Mutating an antibody Fv against a clostridial phage XkdN-like protein

The starting design is an antibody Fv that sits across the helices and adjoining loops of its target, a phage XkdN-like protein from Clostridia. All structures and binding outcomes here are computed, not measured.

Target sequence: MAKIIDITDKLNFEQKPQIKIKDTVLTVNDEAVALLEILPKLNGNVTPETISDMCNILFDESEMQKLKKLKLNFEDFTTLVQSAVELVAGGEEPGETATLATT

Starting design: VH: EVKLVESGGGLVQPGGSLRLACATSGFKFSRIQFSWVRQPPGKALEWLGFIRLKLLGETTEYSASVKGRFTISRDNSQSSLYLQMNTLRAEDSATYYCARAKSPFIPFLAYWGQGTLVTVSA VL: DIVMTQSPSSLAVSAGEKVTMNCKSSQSLLAPGSNSNLLAWYQQKPGQSPKLLIYWASYRNSGVPDRFTGSGSGTDFALTISSVQAEDLAVYYCKQQYSPSTFGGGTKLEIK

In silico complex, binder last:
């Protein structure tokens, strides 16, 4: 007789995180499988191909269509991908702001 | 505006120790990989090591010439990078630069301090 | 460690001339499974800190003039300045980005 444990009530199915760019809102894939695929790529030598691969993991086809309409240059595209990684990986320092130079 | 300022250089005897600091401002410090690079007077640049960003565990790697003698550390709360130099030798005499990566995903050294001079002499 | 060899060690040219300087690595700088090379070029003017010119062998850093072009793949790389200007007086270094990272010995460019 197989054991069955229902853990539905122990799980928290929160809404997926989002990134806003002007009037565009992108929903980010925060599934655990996505994070497990991304972290090894970051720990290696990051290349344009690696950044593109992470983008395809973090955004599904419909989000990719929205992203393509923004016509981001490479640096802005990289910033978008790193922002999405930080959302799902929790890499932000709580409360950290840029330190301002005094003149 | 991104700013890096090295300090702590000076004259030290062989076998001595020195701690360099790199004060930073104008960006979110914890998101950035940093390197130390030195240049003996009139000679080529030499990479010494780096320290990874917080997301990647702030792990360090070193050149063979300094491994075991130098330690890179960071204090994210003070937006500061450090280089602890032990067992100093005459060949460690150089201008020492701190440098940061262009971005979290682009590790090439796009921002540099002005350097601090270390002289190891009897 | 990956050895980086730059040639020539120095050269002098007239303003407006085209120059090419070379950088050779002891091992391929292609990242695993990639067409991207882990190589950068740095410029160091007299009395100044280094400045990043080119990364991933051919990507021009922000604010770098179009006359600077990086090329090459694998073990052989070049930095080309299409029309040298007086402000280009500097030592140019290539650097590989594997760990441990290493610089080349530099190429000193003088303007006649």
């Amino acid at each position: 007789m197989a054991k069955i444990i229902d853990i539905t009530d122990k799980l928290n199915f929160e809404q997926k995180p989002q990134i806003k760019i002007k009037d565009t809102v992108l929903t980010v894939n925060d599934e655990a499988v996505a994070l497990l695929e991304i972290l090894p790529k970051l720990n290696g030598n990051v290349t344009p191909e690696t950044i593109s691969d992470m983008c395809n993991i973090l955004f599904d086809e419909s989000e990719m269509q929205k992203l393509k309409k923004l016509k981001l240059n490479f640096e802005d595209f990289t910033t978008l991908v790193q922002s999405a990684v930080e959302l799902v990986a929790g890499g932000e320092e709580p409360g950290e702001t840029a330190t301002l130079a005094t003149t | 505006e991104v700013k890096l300022v090295e300090s702590g250089g000076g004259l030290v005897q062989p076998g001595g120790s020195l701690r360099l600091a790199c004060a930073t401002s104008g960006f979110k410090f914890s998101r950035i990989q940093f390197s130390w690079v030195r240049q003996p007077p009139g000679k080529a640049l030499e990479w010494l090591g780096f320290i990874r960003l917080k997301l990647l565990g702030e792990t360090t790697e070193y050149s063979a010439s300094v491994k075991g003698r130098f330690t890179i550390s960071r204090d994210n709360s003070q937006s500061s990078l450090y280089l602890q130099m032990n067992t100093l030798r005459a060949e460690d005499s150089a201008t020492y630069y701190c440098a940061r990566a262009k971005s979290p995903f682009i590790p090439f050294l796009a921002y540099w301090g002005q350097g601090t001079l270390v002289t190891v002499s009897a | 460690d990956i050895v980086m060899t730059q040639s020539p060690s120095s050269l002098a040219v007239s303003a407006g001339e085209k120059v090419t300087m070379n950088c050779k690595s002891s091992q391929s700088l292609l990242a695993p499974g990639s067409n991207s090379n882990l190589l950068a070029w740095y410029q160091q003017k007299p009395g100044q800190s280094p400045k990043l010119l080119i990364y991933w062998a051919s990507y021009r850093n922000s604010g770098v003039p179009d006359r600077f072009t990086g090329s090459g793949s694998g073990t052989d790389f070049a930095l080309t300045i299409s029309s040298v200007q007086a402000e280009d007086l500097a030592v140019y270094y290539c650097k590989q980005q594997y760990s441990p990272s290493t610089f080349g010995g530099g190429t000193k460019l003088e303007i006649k």

Binder residues carry H: for the heavy chain or L: for the light chain, and target residues have no prefix. Numbering runs sequentially along each chain, not by an antibody scheme.

In CDR-H3, H:F105 lies among L42, I51, M54, T78, V81, Q82 and V85, with H:P104 against Q82. CDR-H2 rests H:L55 on A89 and H:L56 on L42. Salt bridges join H:R31 to E86 and E92, H:K54 to E93, and H:K102 to E75. CDR-L1 hydrogen-bonds to E49, while L:W56 and L:Y59 of CDR-L2 cover P48 and F74.

Mutant 1. With H:R31T and H:L56V, predicted association with the target improves. In CDR-H1, threonine gives up the arginine's salt bridges and only grazes E86, while the shorter valine still meets L42. The pose shifts, bringing H:K28 against E92 and H:L55 against L42 as L:Y98 leaves N45. The new seating may outweigh the lost charge pairs, but neither mutation can take the credit alone. This mutant becomes the parent sequence.

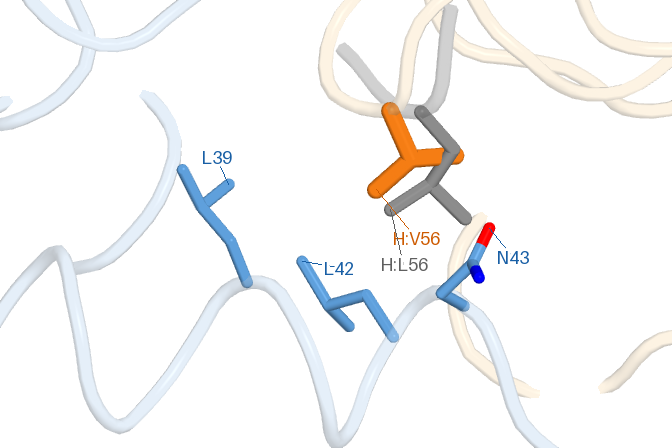
H:L56V beside target L39, L42 and N43, with the old side chain gray, the new one orange and target residues blue. These views use one predicted model apiece and draw its polar contacts as dashes; the text goes by what most predictions agree on, which may be fewer bonds.

Mutant 2. According to the structural model, H:R52S with H:G57A decreases binding. In the parent sequence, H:R52 of CDR-H2 hydrogen-bonds to the backbone and side chain of N43. Serine loses these bonds, and neither glycine nor alanine at H:57 holds a target contact. The arginine's lost reach is a likely cause, although replacing glycine could also strain the loop. The parent sequence stays.

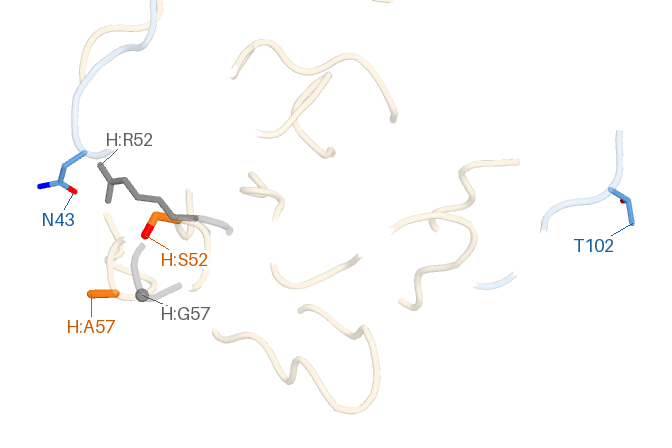
H:R52S and H:G57A with target N43 and T102.

Mutant 3. If H:P104M is made, the binder is expected to bind better. Proline touches only Q82, whereas methionine extends across L42, Q82, V85 and E86. The H:F29 backbone also gains a hydrogen bond to E96. A long, flexible, nonpolar side chain seems to cover helical surface that proline cannot reach. H:P104M joins the parent sequence.

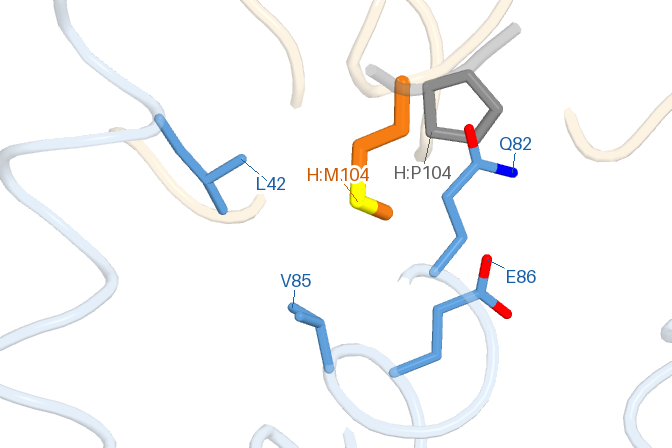
H:P104M with target L42, Q82, V85 and E86.

Mutant 4. I'd call H:F29K with L:W56Y a predicted loser for binding. Lysine at H:29 loses the backbone bond to E96. Tyrosine keeps the tryptophan's hydrogen bond to the V46 backbone and stays against T47 and P48, but no longer packs with V46 or F74. H:R52 also leaves N43 and H:M104 leaves L42, and new contacts with E75 and T78 apparently fail to compensate. This pair alone cannot separate the causes, and neither mutation is kept.

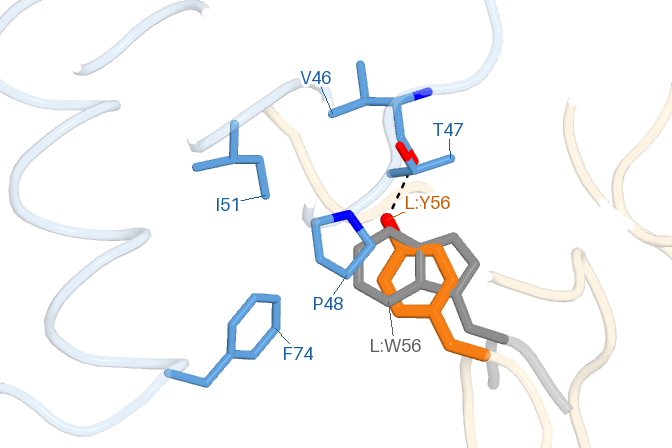
L:W56Y with target V46, T47, P48, I51 and F74.

Mutant 5. Introducing H:K28N and H:F105I keeps predicted affinity about the same. Asparagine loses the lysine's salt bridge to E86 and its contact with E96, and the neighboring hydrogen bonds to E96 go too. Isoleucine occupies most of the phenylalanine's pocket, missing V46 and V85, while other residues gain contacts with E75 and T78. The pocket therefore seems not to require an aromatic ring. The parent sequence is unchanged.

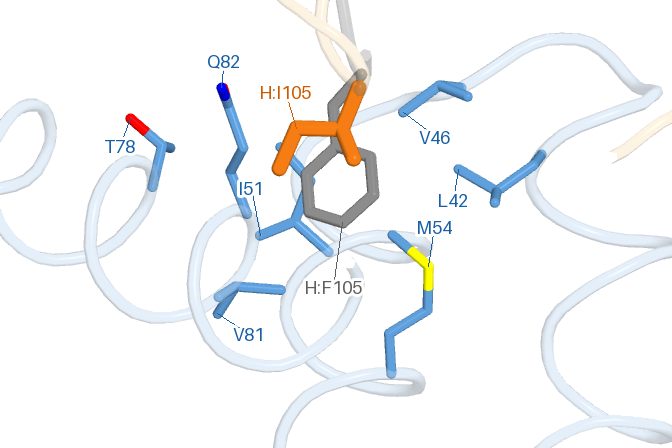
H:F105I with target L42, V46, I51, M54, T78, V81 and Q82.

Mutant 6. Model output for H:V56L with H:F105K: severely impaired binding. The model cannot place the binder reliably, so there are no new contacts to read. Leucine at H:56 is already accommodated in the starting design, which casts suspicion on the lysine: burying a charge among I51, M54 and V81 should be costly. Both mutations are dropped.

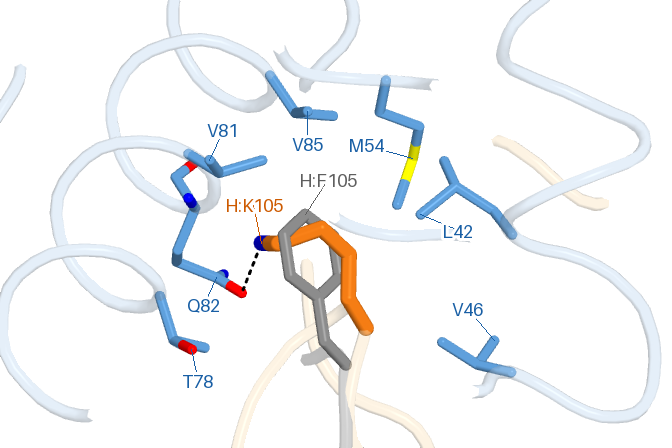
H:F105K with target L42, V46, M54, T78, V81, Q82 and V85.

Mutant 7. With H:V56E and L:S34G, modelled association deteriorates sharply. Glutamate still touches L42 but loses the valine's contact with N43, and the bonds from H:R52 to N43 and H:F29 to E96 disappear. Glycine removes the serine's hydrogen bond to E49. A carboxylate against leucine and a missing CDR-L1 bond are both plausible costs, and their shares are unknown. The parent sequence stays.

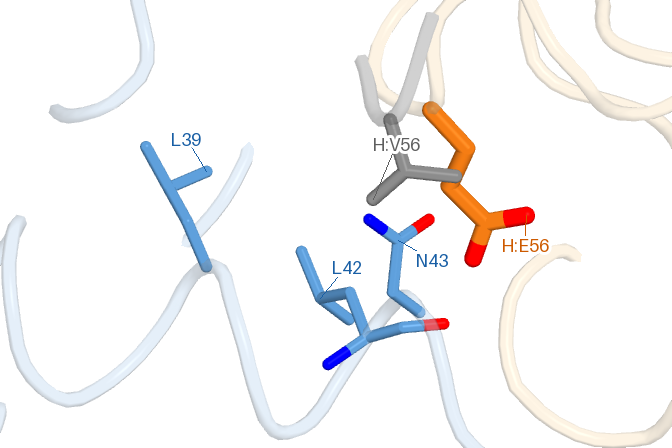
H:V56E with target L39, L42 and N43.

Mutant 8. According to the structural model, H:F105Y greatly decreases binding. Tyrosine remains in the pocket and hydrogen-bonds to the backbone of V81 and Q82, but loses V46 and T78. H:F29 and H:S30 also release E96. The added hydroxyl probably crowds the site and must shed its water, costs that bonding to an already hydrogen-bonded helix would repay poorly. The mutation is not kept.

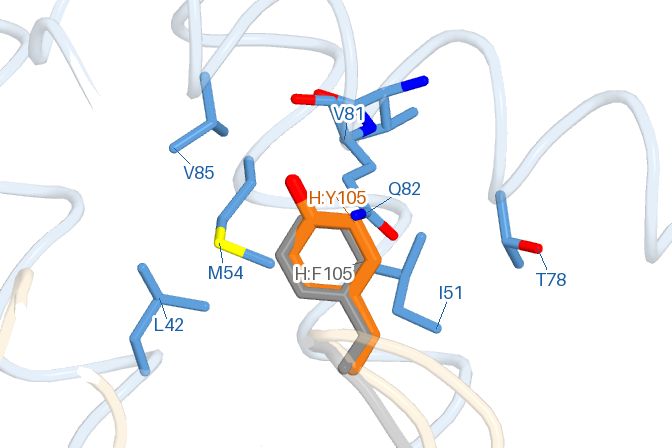
H:F105Y with target L42, I51, M54, T78, V81, Q82 and V85.

Mutant 9. If L:L38M is made, the binder is predicted to bind about equally well. This CDR-L1 position rests on N45 with either side chain, as might be expected of a conservative nonpolar swap. Elsewhere, L:S62 gains a hydrogen bond to E75, while H:F29 and H:S30 lose theirs to E96. The parent sequence retains leucine.

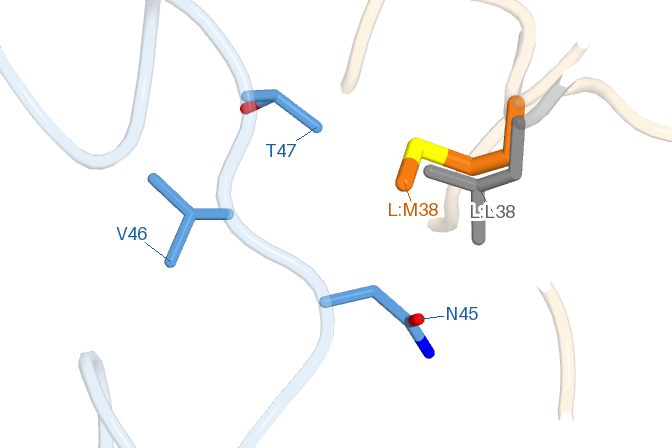
L:L38M with target N45, V46 and T47.

Mutant 10. I'd call H:M104D a loser for computed binding. Aspartate keeps Q82 but gives up the methionine's packing against L42, V85 and E86, and it brings a negative charge close to E86. Reduced coverage and repulsion probably both contribute. Methionine stays.

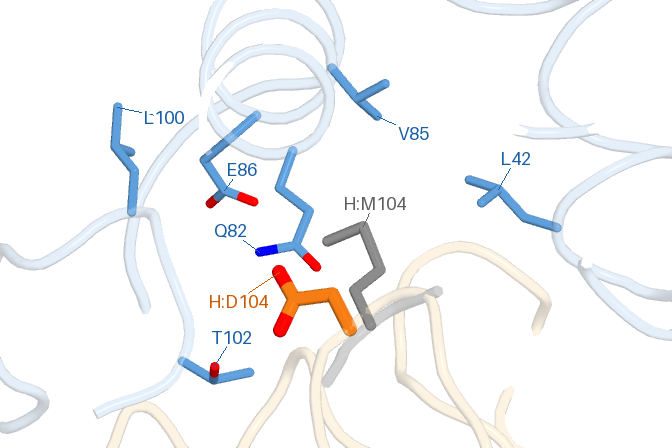
H:M104D with target L42, Q82, V85 and E86.

Mutant 11. Introducing H:V56I and H:F105W lowers predicted affinity by a wide margin. Isoleucine preserves the valine's contacts with L42 and N43. Tryptophan keeps the pocket contacts except V46 and adds a hydrogen bond to the T78 backbone, but H:M104 leaves E86 and H:R52 loses its bond to the N43 backbone. I suspect that the larger ring disturbs the surrounding fit, although its effect is not isolated. Neither mutation is kept.

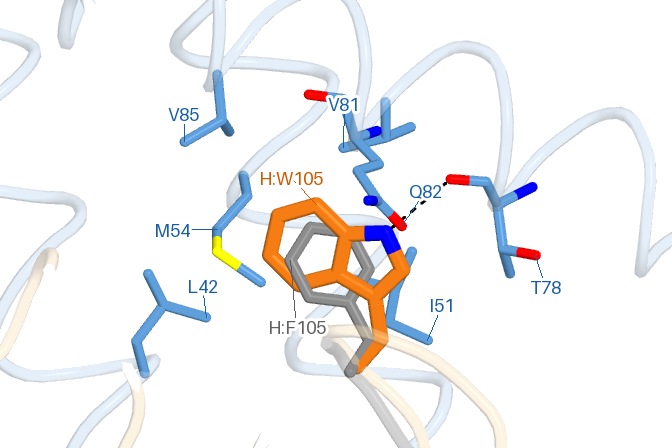
H:F105W with target L42, I51, M54, T78, V81, Q82 and V85.

Mutant 12. Model output for H:F105L with L:L38M: improved binding. Leucine holds I51, M54, T78, V81 and Q82 while giving up L42, V46 and V85, and neighboring H:I106 settles on T78. Methionine at L:38 still meets N45. Since L:L38M alone is neutral in mutant 9, the gain likely depends on H:F105L. The contacts do not readily explain it, though a compact side chain may fit with less strain. Both mutations enter the parent sequence.

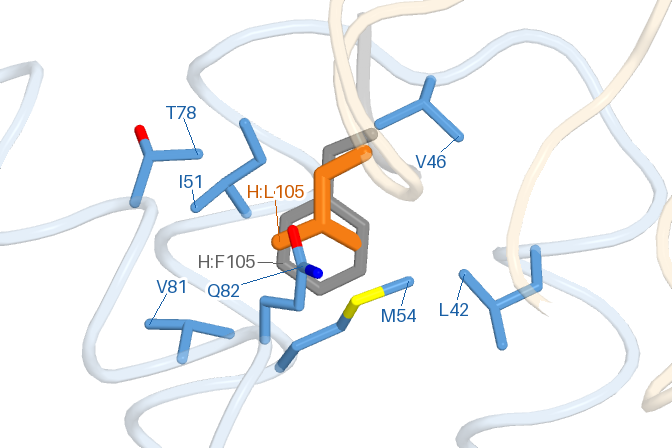
H:F105L with target L42, V46, I51, M54, T78, V81 and Q82.

Mutant 13. With L:W56Y alone, predicted association seems to hold. Tyrosine again keeps the V46 backbone bond and the contacts with T47 and P48, while losing packing against V46 and F74. H:I106 now reaches F74, and H:K28 loses its salt bridge to E86. This points to H:F29K as the likelier liability in mutant 4, although the parent sequence has since changed. Tryptophan stays.

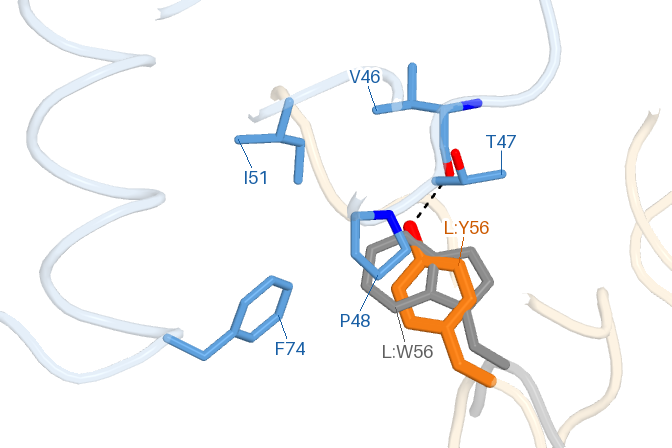
L:W56Y among target V46, T47, P48, I51 and F74.

Mutant 14. According to the structural model, H:K54L leaves binding essentially unaffected. The CDR-H2 lysine lies against E93 and forms a salt bridge with it, whereas leucine finds no lasting partner. E93 sits in a loop, where a charge pair competing with water may be worth little. The mutation is not carried forward.

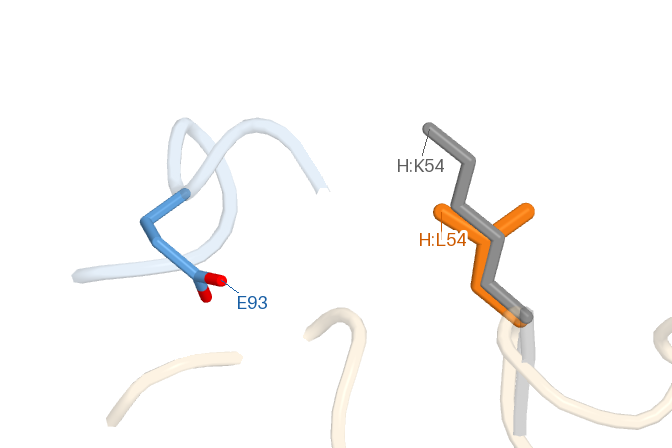
H:K54L with target E93.

Mutant 15. If H:R52P and H:V56Y are made, the binder is expected to bind worse. Proline cannot supply the arginine's hydrogen bonds to N43. Tyrosine keeps N43 but trades L42 for L39, and H:L55 also comes off L42. The result agrees with mutant 2 on the likely value of H:R52, though the tyrosine's bulk may add a cost. Both mutations are dropped.

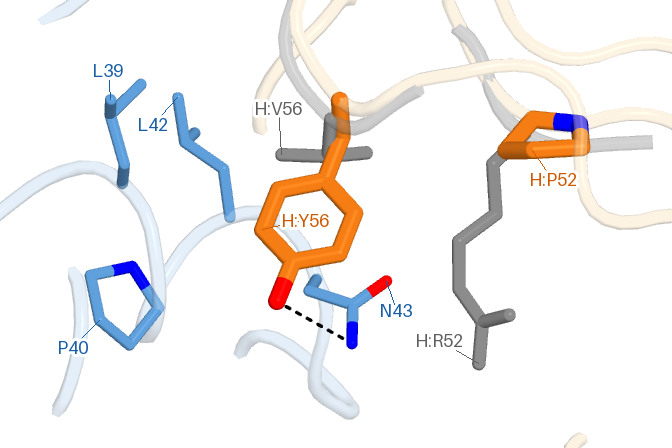
H:R52P and H:V56Y with target L39, P40, L42 and N43.

The best design overall is mutant 12, which carries H:R31T, H:L56V, H:P104M, H:F105L and L:L38M. Its predicted binding is far better than that of the starting design, and its interface is modelled with confidence.

Final design: VH: EVKLVESGGGLVQPGGSLRLACATSGFKFSTIQFSWVRQPPGKALEWLGFIRLKLVGETTEYSASVKGRFTISRDNSQSSLYLQMNTLRAEDSATYYCARAKSMLIPFLAYWGQGTLVTVSA VL: DIVMTQSPSSLAVSAGEKVTMNCKSSQSLLAPGSNSNMLAWYQQKPGQSPKLLIYWASYRNSGVPDRFTGSGSGTDFALTISSVQAEDLAVYYCKQQYSPSTFGGGTKLEIK

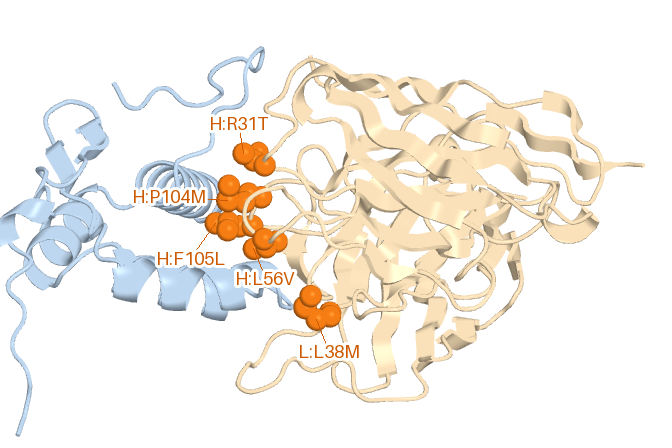
The whole final complex, with the target pale blue, the binder pale orange and side chains that differ from the start as orange spheres.

Against this target, the predictions favor well-fitted nonpolar side chains in CDR-H3. At H:105, facing I51, M54, T78 and V81, leucine appears best, with phenylalanine and isoleucine tolerated. Avoid tyrosine there, and probably lysine and tryptophan, which appear only in paired mutants. At H:104, methionine spanning L42 and the Q82 to E86 surface is preferred to proline or to an aspartate near E86.

Around this core, paired mutants support keeping H:R52 to bond with N43, a compact nonpolar residue such as H:V56 on L42, L:S34 to bond with E49, and H:F29 with its backbone at E96. They also caution against glutamate or tyrosine at H:56. There is more freedom at L:56, which accepts tryptophan or tyrosine, at L:38, which accepts leucine or methionine, and at H:54, whose salt bridge seems dispensable. Added bonds to E75 or inside the H:105 pocket do not track with better predicted binding, so nonpolar fit and the bonds to N43 come first.